# Nanobody changes at a helix and loop of a thioredoxin-like protein

The nanobody covers one face of a helix, the loop after it and neighbouring strand residues on a thioredoxin-like protein from Oryzihumus leptocrescens. All structures and binding effects are computed, not measured.

Target: MRSDDGRVTVELLVVRDCAHAEAAGIVLAHALAAEGLAPDFEVVLVDTAEQAQARRFVGSPSFVVDGRDLFESPDAVPGVACRVYGTARGLSGLPDESELRLALRAALED

Starting nanobody: DVQLVESGGGLVQPGGSLRLSCAASESIFSSIYMAWYRQGPGEQRELVAVISSSGLTGYADSVKGRFTISRDNAKNMVYLLMSNLRPEDTAVYYCNRLSPDPWGQGTQVTVSS

Folding the sequences together gives this model.
Amino acid sequence: MRSDDGRVTVELLVVRDCAHAEAAGIVLAHALAAEGLAPDFEVVLVDTAEQAQARRFVGSPSFVVDGRDLFESPDAVPGVACRVYGTARGLSGLPDESELRLALRAALED
Amino acid sequence: DVQLVESGGGLVQPGGSLRLSCAASESIFSSIYMAWYRQGPGEQRELVAVISSSGLTGYADSVKGRFTISRDNAKNMVYLLMSNLRPEDTAVYYCNRLSPDPWGQGTQVTVSS
Repeated sequence: MRSDDGRVTVELLVVRDCAHAEAAGIVLAHALAAEGLAPDFEVVLVDTAEQAQARRFVGSPSFVVDGRDLFESPDAVPGVACRVYGTARGLSGLPDESELRLALRAALED
Repeated sequence: DVQLVESGGGLVQPGGSLRLSCAASESIFSSIYMAWYRQGPGEQRELVAVISSSGLTGYADSVKGRFTISRDNAKNMVYLLMSNLRPEDTAVYYCNRLSPDPWGQGTQVTVSS
């Protein structure tokens, strides 16, 4: 976290067995670093439907800043599931790093 | 409890190679991600390389293709093999988890002709 700003809480929510869970943290670390931020985030395992409901977690991985999913999906149902993202190349288990960086910038401006 | 201990640094000529080692406490090494950072003179500490518990890796663009991160989960060790070193790689190198606290003393790498 930057010492001069209020603390921003970054969380990576994952399901243990989804194929992209570990790769998501690598992408997030590089996106944070590229935006001049420490790659300081918590990894949160979502193991149960109750946990998913409480966090409004719609699938693994989810990238959360100050409690808000960076890629909001108002129509998605919370659940223990693997997530897909639309990218320029079609559906993927991860957003492009550039899309993640843009979402990070937008969240930090709020 | 147990500290991070970085080692393997030294003085090397441009184009040379070094292998850095990091012994980490069990509490730090149990993190999903371990990483190498570096801090050059008057600069902020920057992320260099990341490795997941299953061996997935990522690299800063400035070192991609020249540096290799690896880990030995049985020994709680992380390594950084640095090849084709350049003067701009001169820095103190630190290992840690991605949410780093506390820091070790680091190991100095100096690349000078």

Numbering is sequential along each chain and follows no antibody scheme. Each mutant is made from the current lead and compared with it.

## 1. G to F at position 58

Binder G58, in CDR2, only grazes target I26 and H30. The mutant is predicted to bind more weakly and is dropped. The ring packs on both residues, but hydrogen bonds from binder Y59 and S99 to target H30 and D40 disappear, which may outweigh that gain.

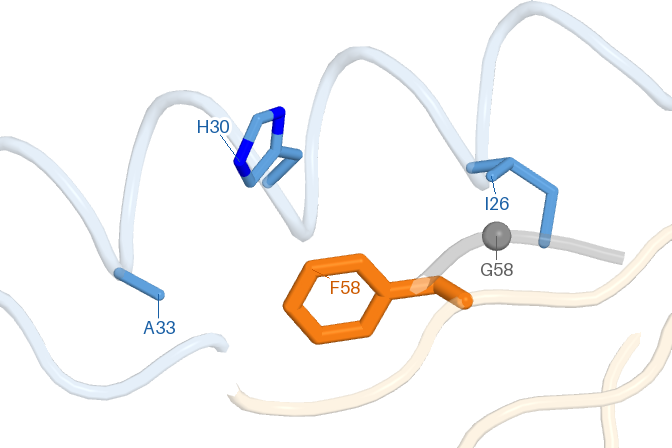
G to F at position 58 beside target I26, H30 and A33, with the old residue gray, the new orange and the target blue. Here and below, any dashes link polar atoms that lie close in one sampled model; only those that persist from model to model count as bonds in the text.

## 2. P to N at position 100

Binder P100, in CDR3, has no stable target contact. Asparagine is predicted to be very damaging. No reliable pose emerges, so contacts cannot explain why.

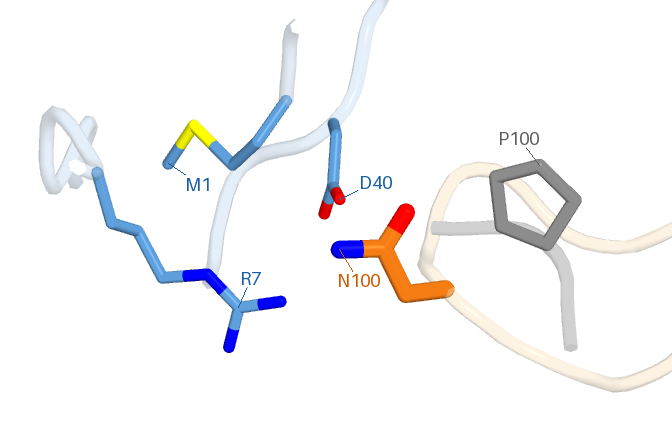
P to N at position 100, overlaid on the earlier pose near target M1, R7 and D40.

## 3. V to L at position 50

Binder V50, in CDR2, lightly touches target I26, A29 and H30. By the model, the mutant is far less likely to bind, and its placement is uncertain. Leucine may be too long for the space against the helix.

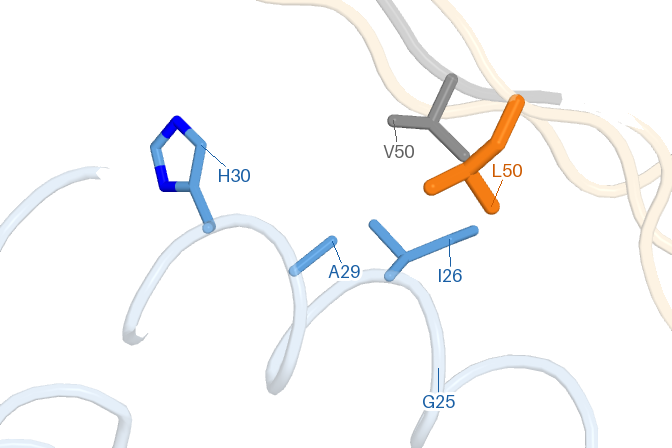
V to L at position 50, facing target I26, A29 and H30.

## 4. P to K at position 100

Lysine replaces binder P100, which lacks a steady target partner. The mutant is predicted to bind more tightly and becomes the current lead. K100 brushes target D40, while binder S99 trades its hydrogen bond to D40 for packing on target P39. Attraction between lysine and the acidic D40 may contribute.

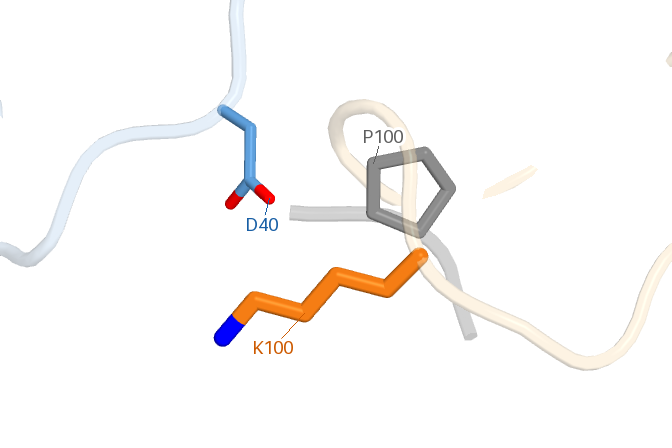
P to K at position 100, near target D40.

## 5. L to M at position 98

Binder L98, in CDR3, rests against target A29 and F41. Predicted binding is much weaker with methionine. It keeps only F41, and binder L47 and V50 lose packing on the helix. Leucine's branched shape probably bridges helix and loop better.

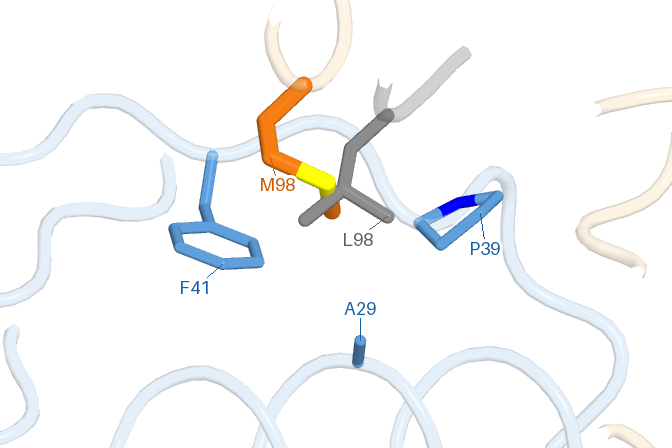
L to M at position 98, among target A29, P39 and F41.

## 6. Y to F at position 33

Binder Y33, in CDR1, hydrogen-bonds to the backbone of target E22 and G25 and packs against these, I26 and F41. Removing its hydroxyl is predicted to be strongly damaging. The model finds no convincing pose, suggesting that the current lead relies on those bonds.

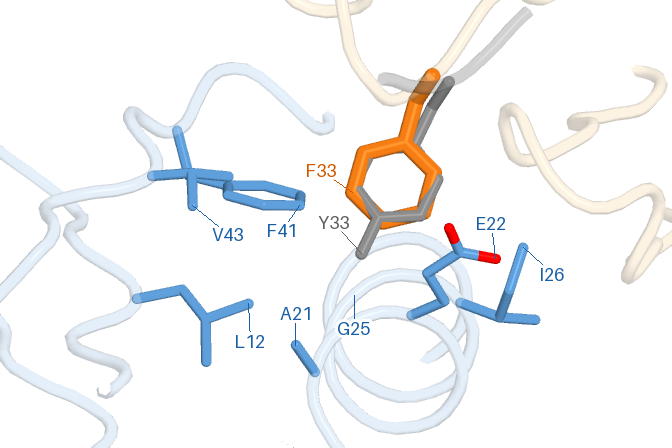
Y to F at position 33, with target E22, G25, I26 and F41.

## 7. G to L at position 58

The backbone of binder G58 now hydrogen-bonds to target H30. Leucine makes binding much less likely, by the model. With no dependable pose, a poor fit against the helix is only a guess.

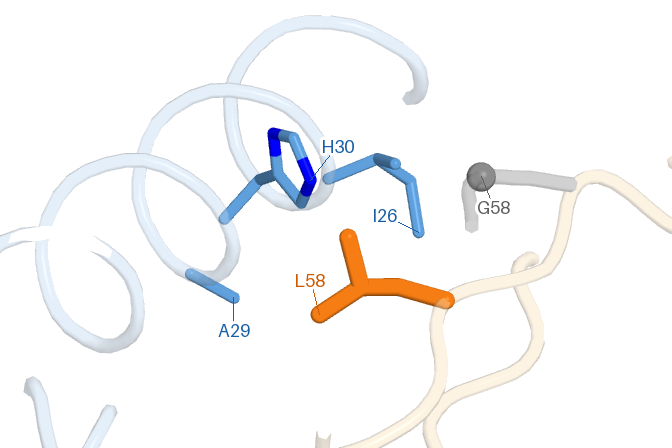
G to L at position 58, beside target I26, A29 and H30.

## 8. S to D at position 52

Binder S52, in CDR2, touches and hydrogen-bonds to target E22. Aspartate is predicted to be highly damaging, and the complex is poorly defined. Replacing a hydrogen-bond donor with a negative charge probably repels the glutamate.

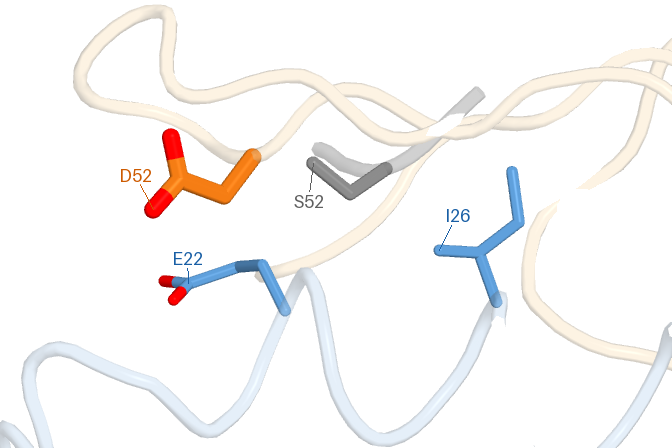
S to D at position 52, near target E22 and I26.

## 9. S to Y at position 53

Binder S53 also hydrogen-bonds to target E22. The mutant is predicted to bind more weakly. Tyrosine merely skims E22, its hydroxyl probably held too far out to replace serine's.

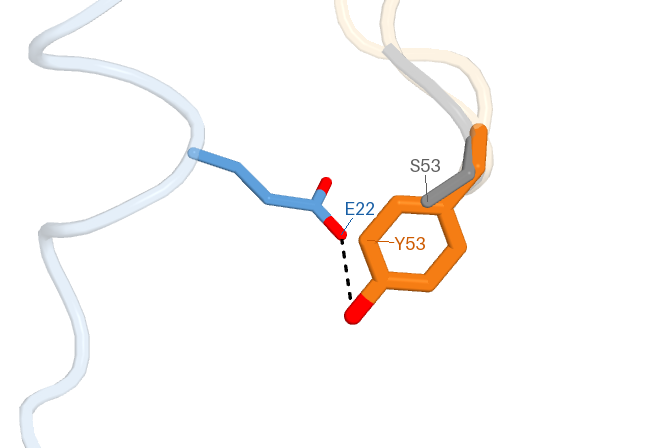
S to Y at position 53, next to target E22.

## 10. L to Q at position 98

Glutamine replaces binder L98, which lies against target A29 and F41. The model rates binding far less likely and gives no trustworthy pose. A polar amide presumably suits this nonpolar patch poorly.

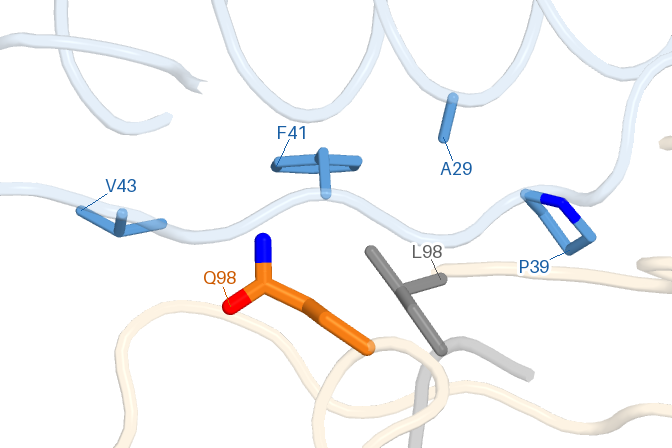
L to Q at position 98, with target A29, P39 and F41.

## 11. G to F at position 58

Phenylalanine again replaces binder G58, now with K100 present and the glycine backbone bonded to target H30. The change is predicted to be advantageous and enters the current lead. The pose shifts, seating the ring on target A29, H30, A33 and P39, where it plausibly ties helix to loop. Only position 100 differs from mutant 1, so a residue with little contact can reverse another change's predicted effect.

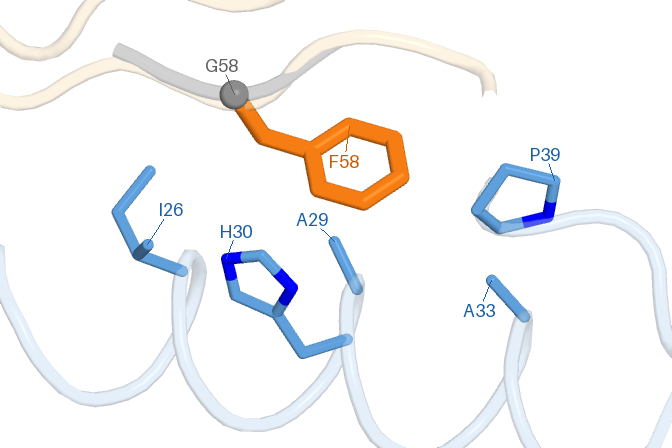
G to F at position 58 by target A29, H30, A33 and P39, with the old binder overlaid on the new pose.

## 12. S to E at position 30

Binder S30, in CDR1, hydrogen-bonds through its backbone to target R16. Much weaker binding is predicted for the mutant. Despite the opposite charges, E30 forms no salt bridge or other lasting target contact, and losing the backbone bond may add to the cost.

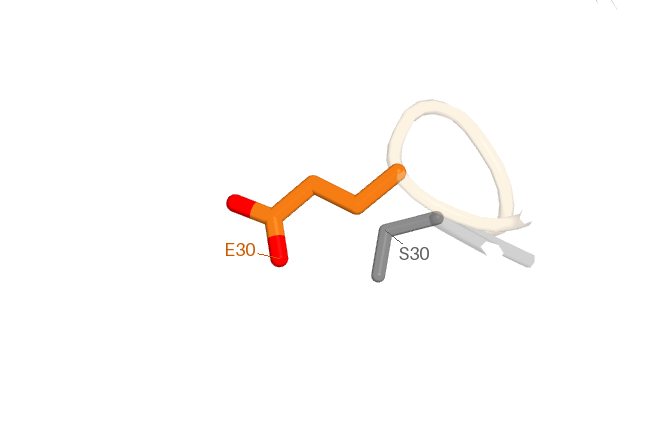
S to E at position 30, with no target residue close enough to draw.

## 13. F to R at position 58

Binder F58 covers target A29, H30, A33 and P39. Arginine is predicted to be severely damaging. In a shifted pose it packs on target I26 and H30 and forms a salt bridge with target E97. That apparently cannot repay the lost ring packing and the broken bond from binder Y37 to target D40.

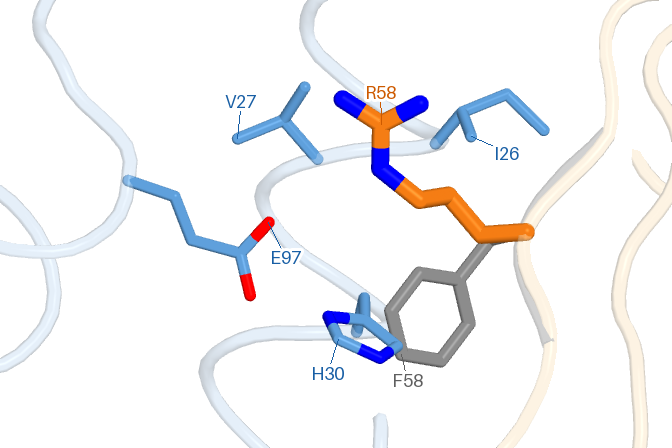
F to R at position 58 by target I26, H30 and E97, with the old binder overlaid on the new pose.

## 14. S to N at position 54

Binder S54 hydrogen-bonds to target E22 through both backbone and side chain. By the model, the mutant is much less likely to bind. Asparagine keeps both bonds and adds packing, so the contacts leave this unexplained.

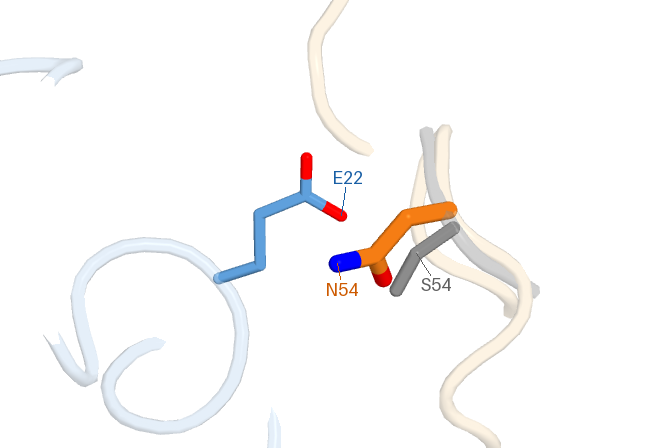
S to N at position 54, beside target E22.

## 15. S to D at position 30

Aspartate replaces binder S30, whose backbone bonds to target R16. The mutant is predicted to bind far more weakly. The bond survives here, so its loss cannot explain both acidic mutants. Negative charge may be unwelcome near this generally acidic target.

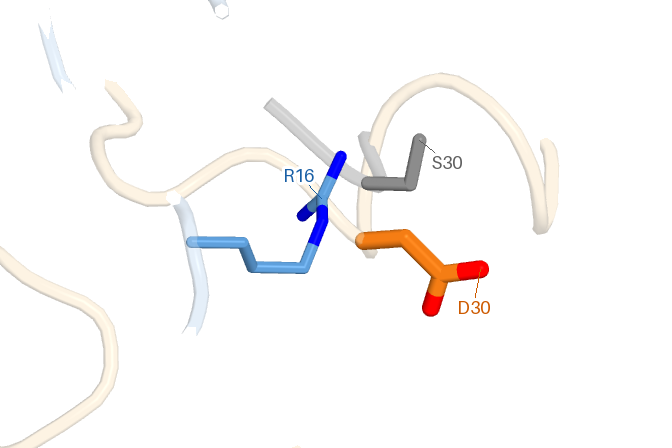
S to D at position 30, near target R16.

## 16. S to F at position 99

Binder S99, in CDR3, makes glancing contact with target D40 and F41. The change is predicted to be damaging. The ring packs on both and on target E42, so more contact brings no benefit, for reasons that are unclear.

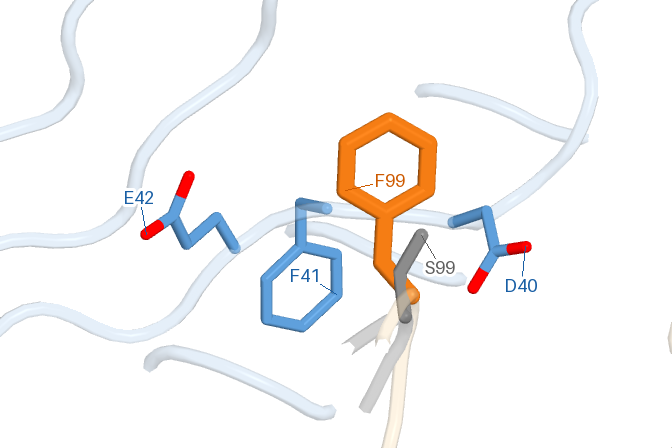
S to F at position 99, along target D40, F41 and E42.

## 17. Y to F at position 33

With F58 present, binder Y33 packs against target L12, E22, G25 and V43 and bonds to the backbone of A21, E22 and G25. Tighter binding is predicted for the mutant, which becomes the current lead. F33 contacts target E22, G25, I26 and V43 without those bonds. Only position 58 differs from mutant 6, suggesting that the shifted pose favors a purely nonpolar ring.

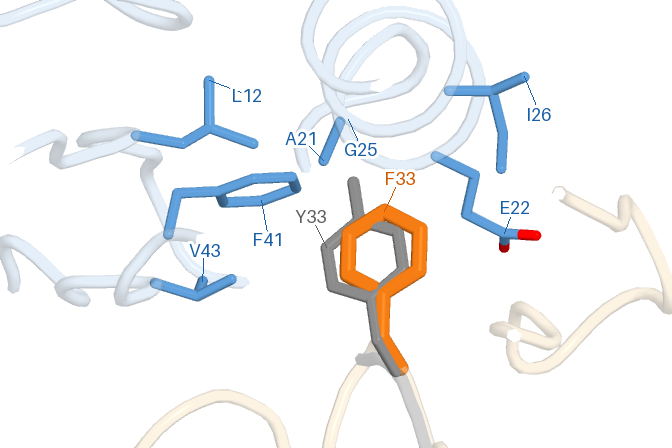
Y to F at position 33, among target E22, G25, I26 and V43.

## 18. F to V at position 58

Valine replaces binder F58, which sits on target A29, H30, A33 and P39. Predicted binding weakens greatly. V58 keeps all but A33, and binder L56 loses target E22. The smaller side chain probably underfills the site.

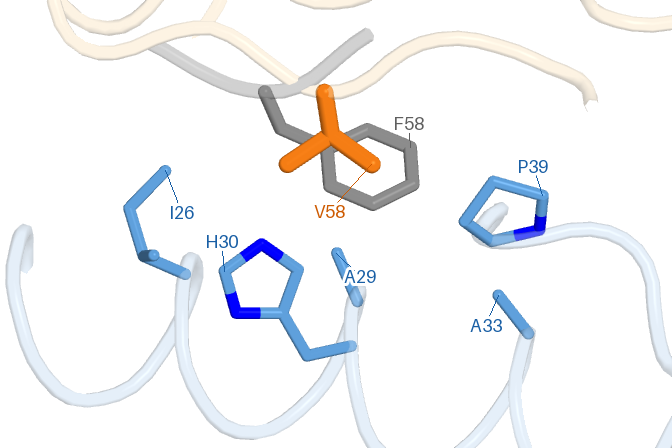
F to V at position 58, facing target A29, H30, A33 and P39.

## The final design and what the target wants

Mutant 17 is the best design and is predicted to bind far more tightly than the start. It carries P to K at position 100, G to F at position 58 and Y to F at position 33.

Final nanobody: DVQLVESGGGLVQPGGSLRLSCAASESIFSSIFMAWYRQGPGEQRELVAVISSSGLTFYADSVKGRFTISRDNAKNMVYLLMSNLRPEDTAVYYCNRLSKDPWGQGTQVTVSS

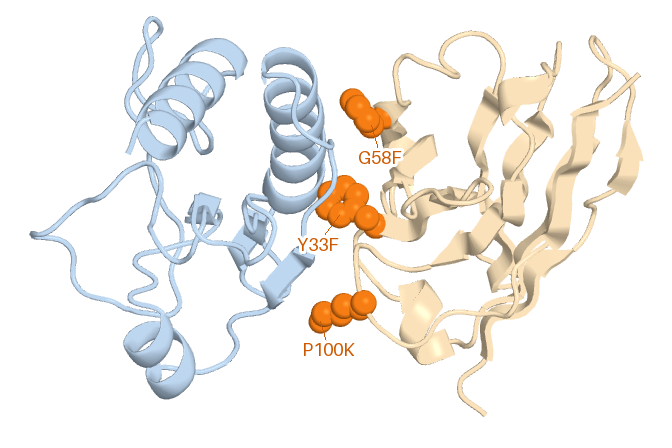
The final complex, with the target pale blue, the binder pale orange and the changed side chains as orange spheres.

The predictions favor two aromatic anchors along the helix: binder F33 near target G25, I26 and V43, and binder F58 across target A29, H30, A33 and P39. Both depend on context, as F58 helps only once K100 is present, and F33 only after F58. Binder L98 adds branched, nonpolar packing on target F41.

Around this core, they favor polar partners for the target's acids. Binder S52, S53 and S54 hydrogen-bond to target E22, binder Y37 and S99 do so to target D40, and binder K100 rests against target E42.

The predictions disfavor acids at binder positions 30 and 52, larger residues at 50, 53, 54 and 99, methionine or glutamine at 98, asparagine at 100, and leucine, valine or arginine at 58.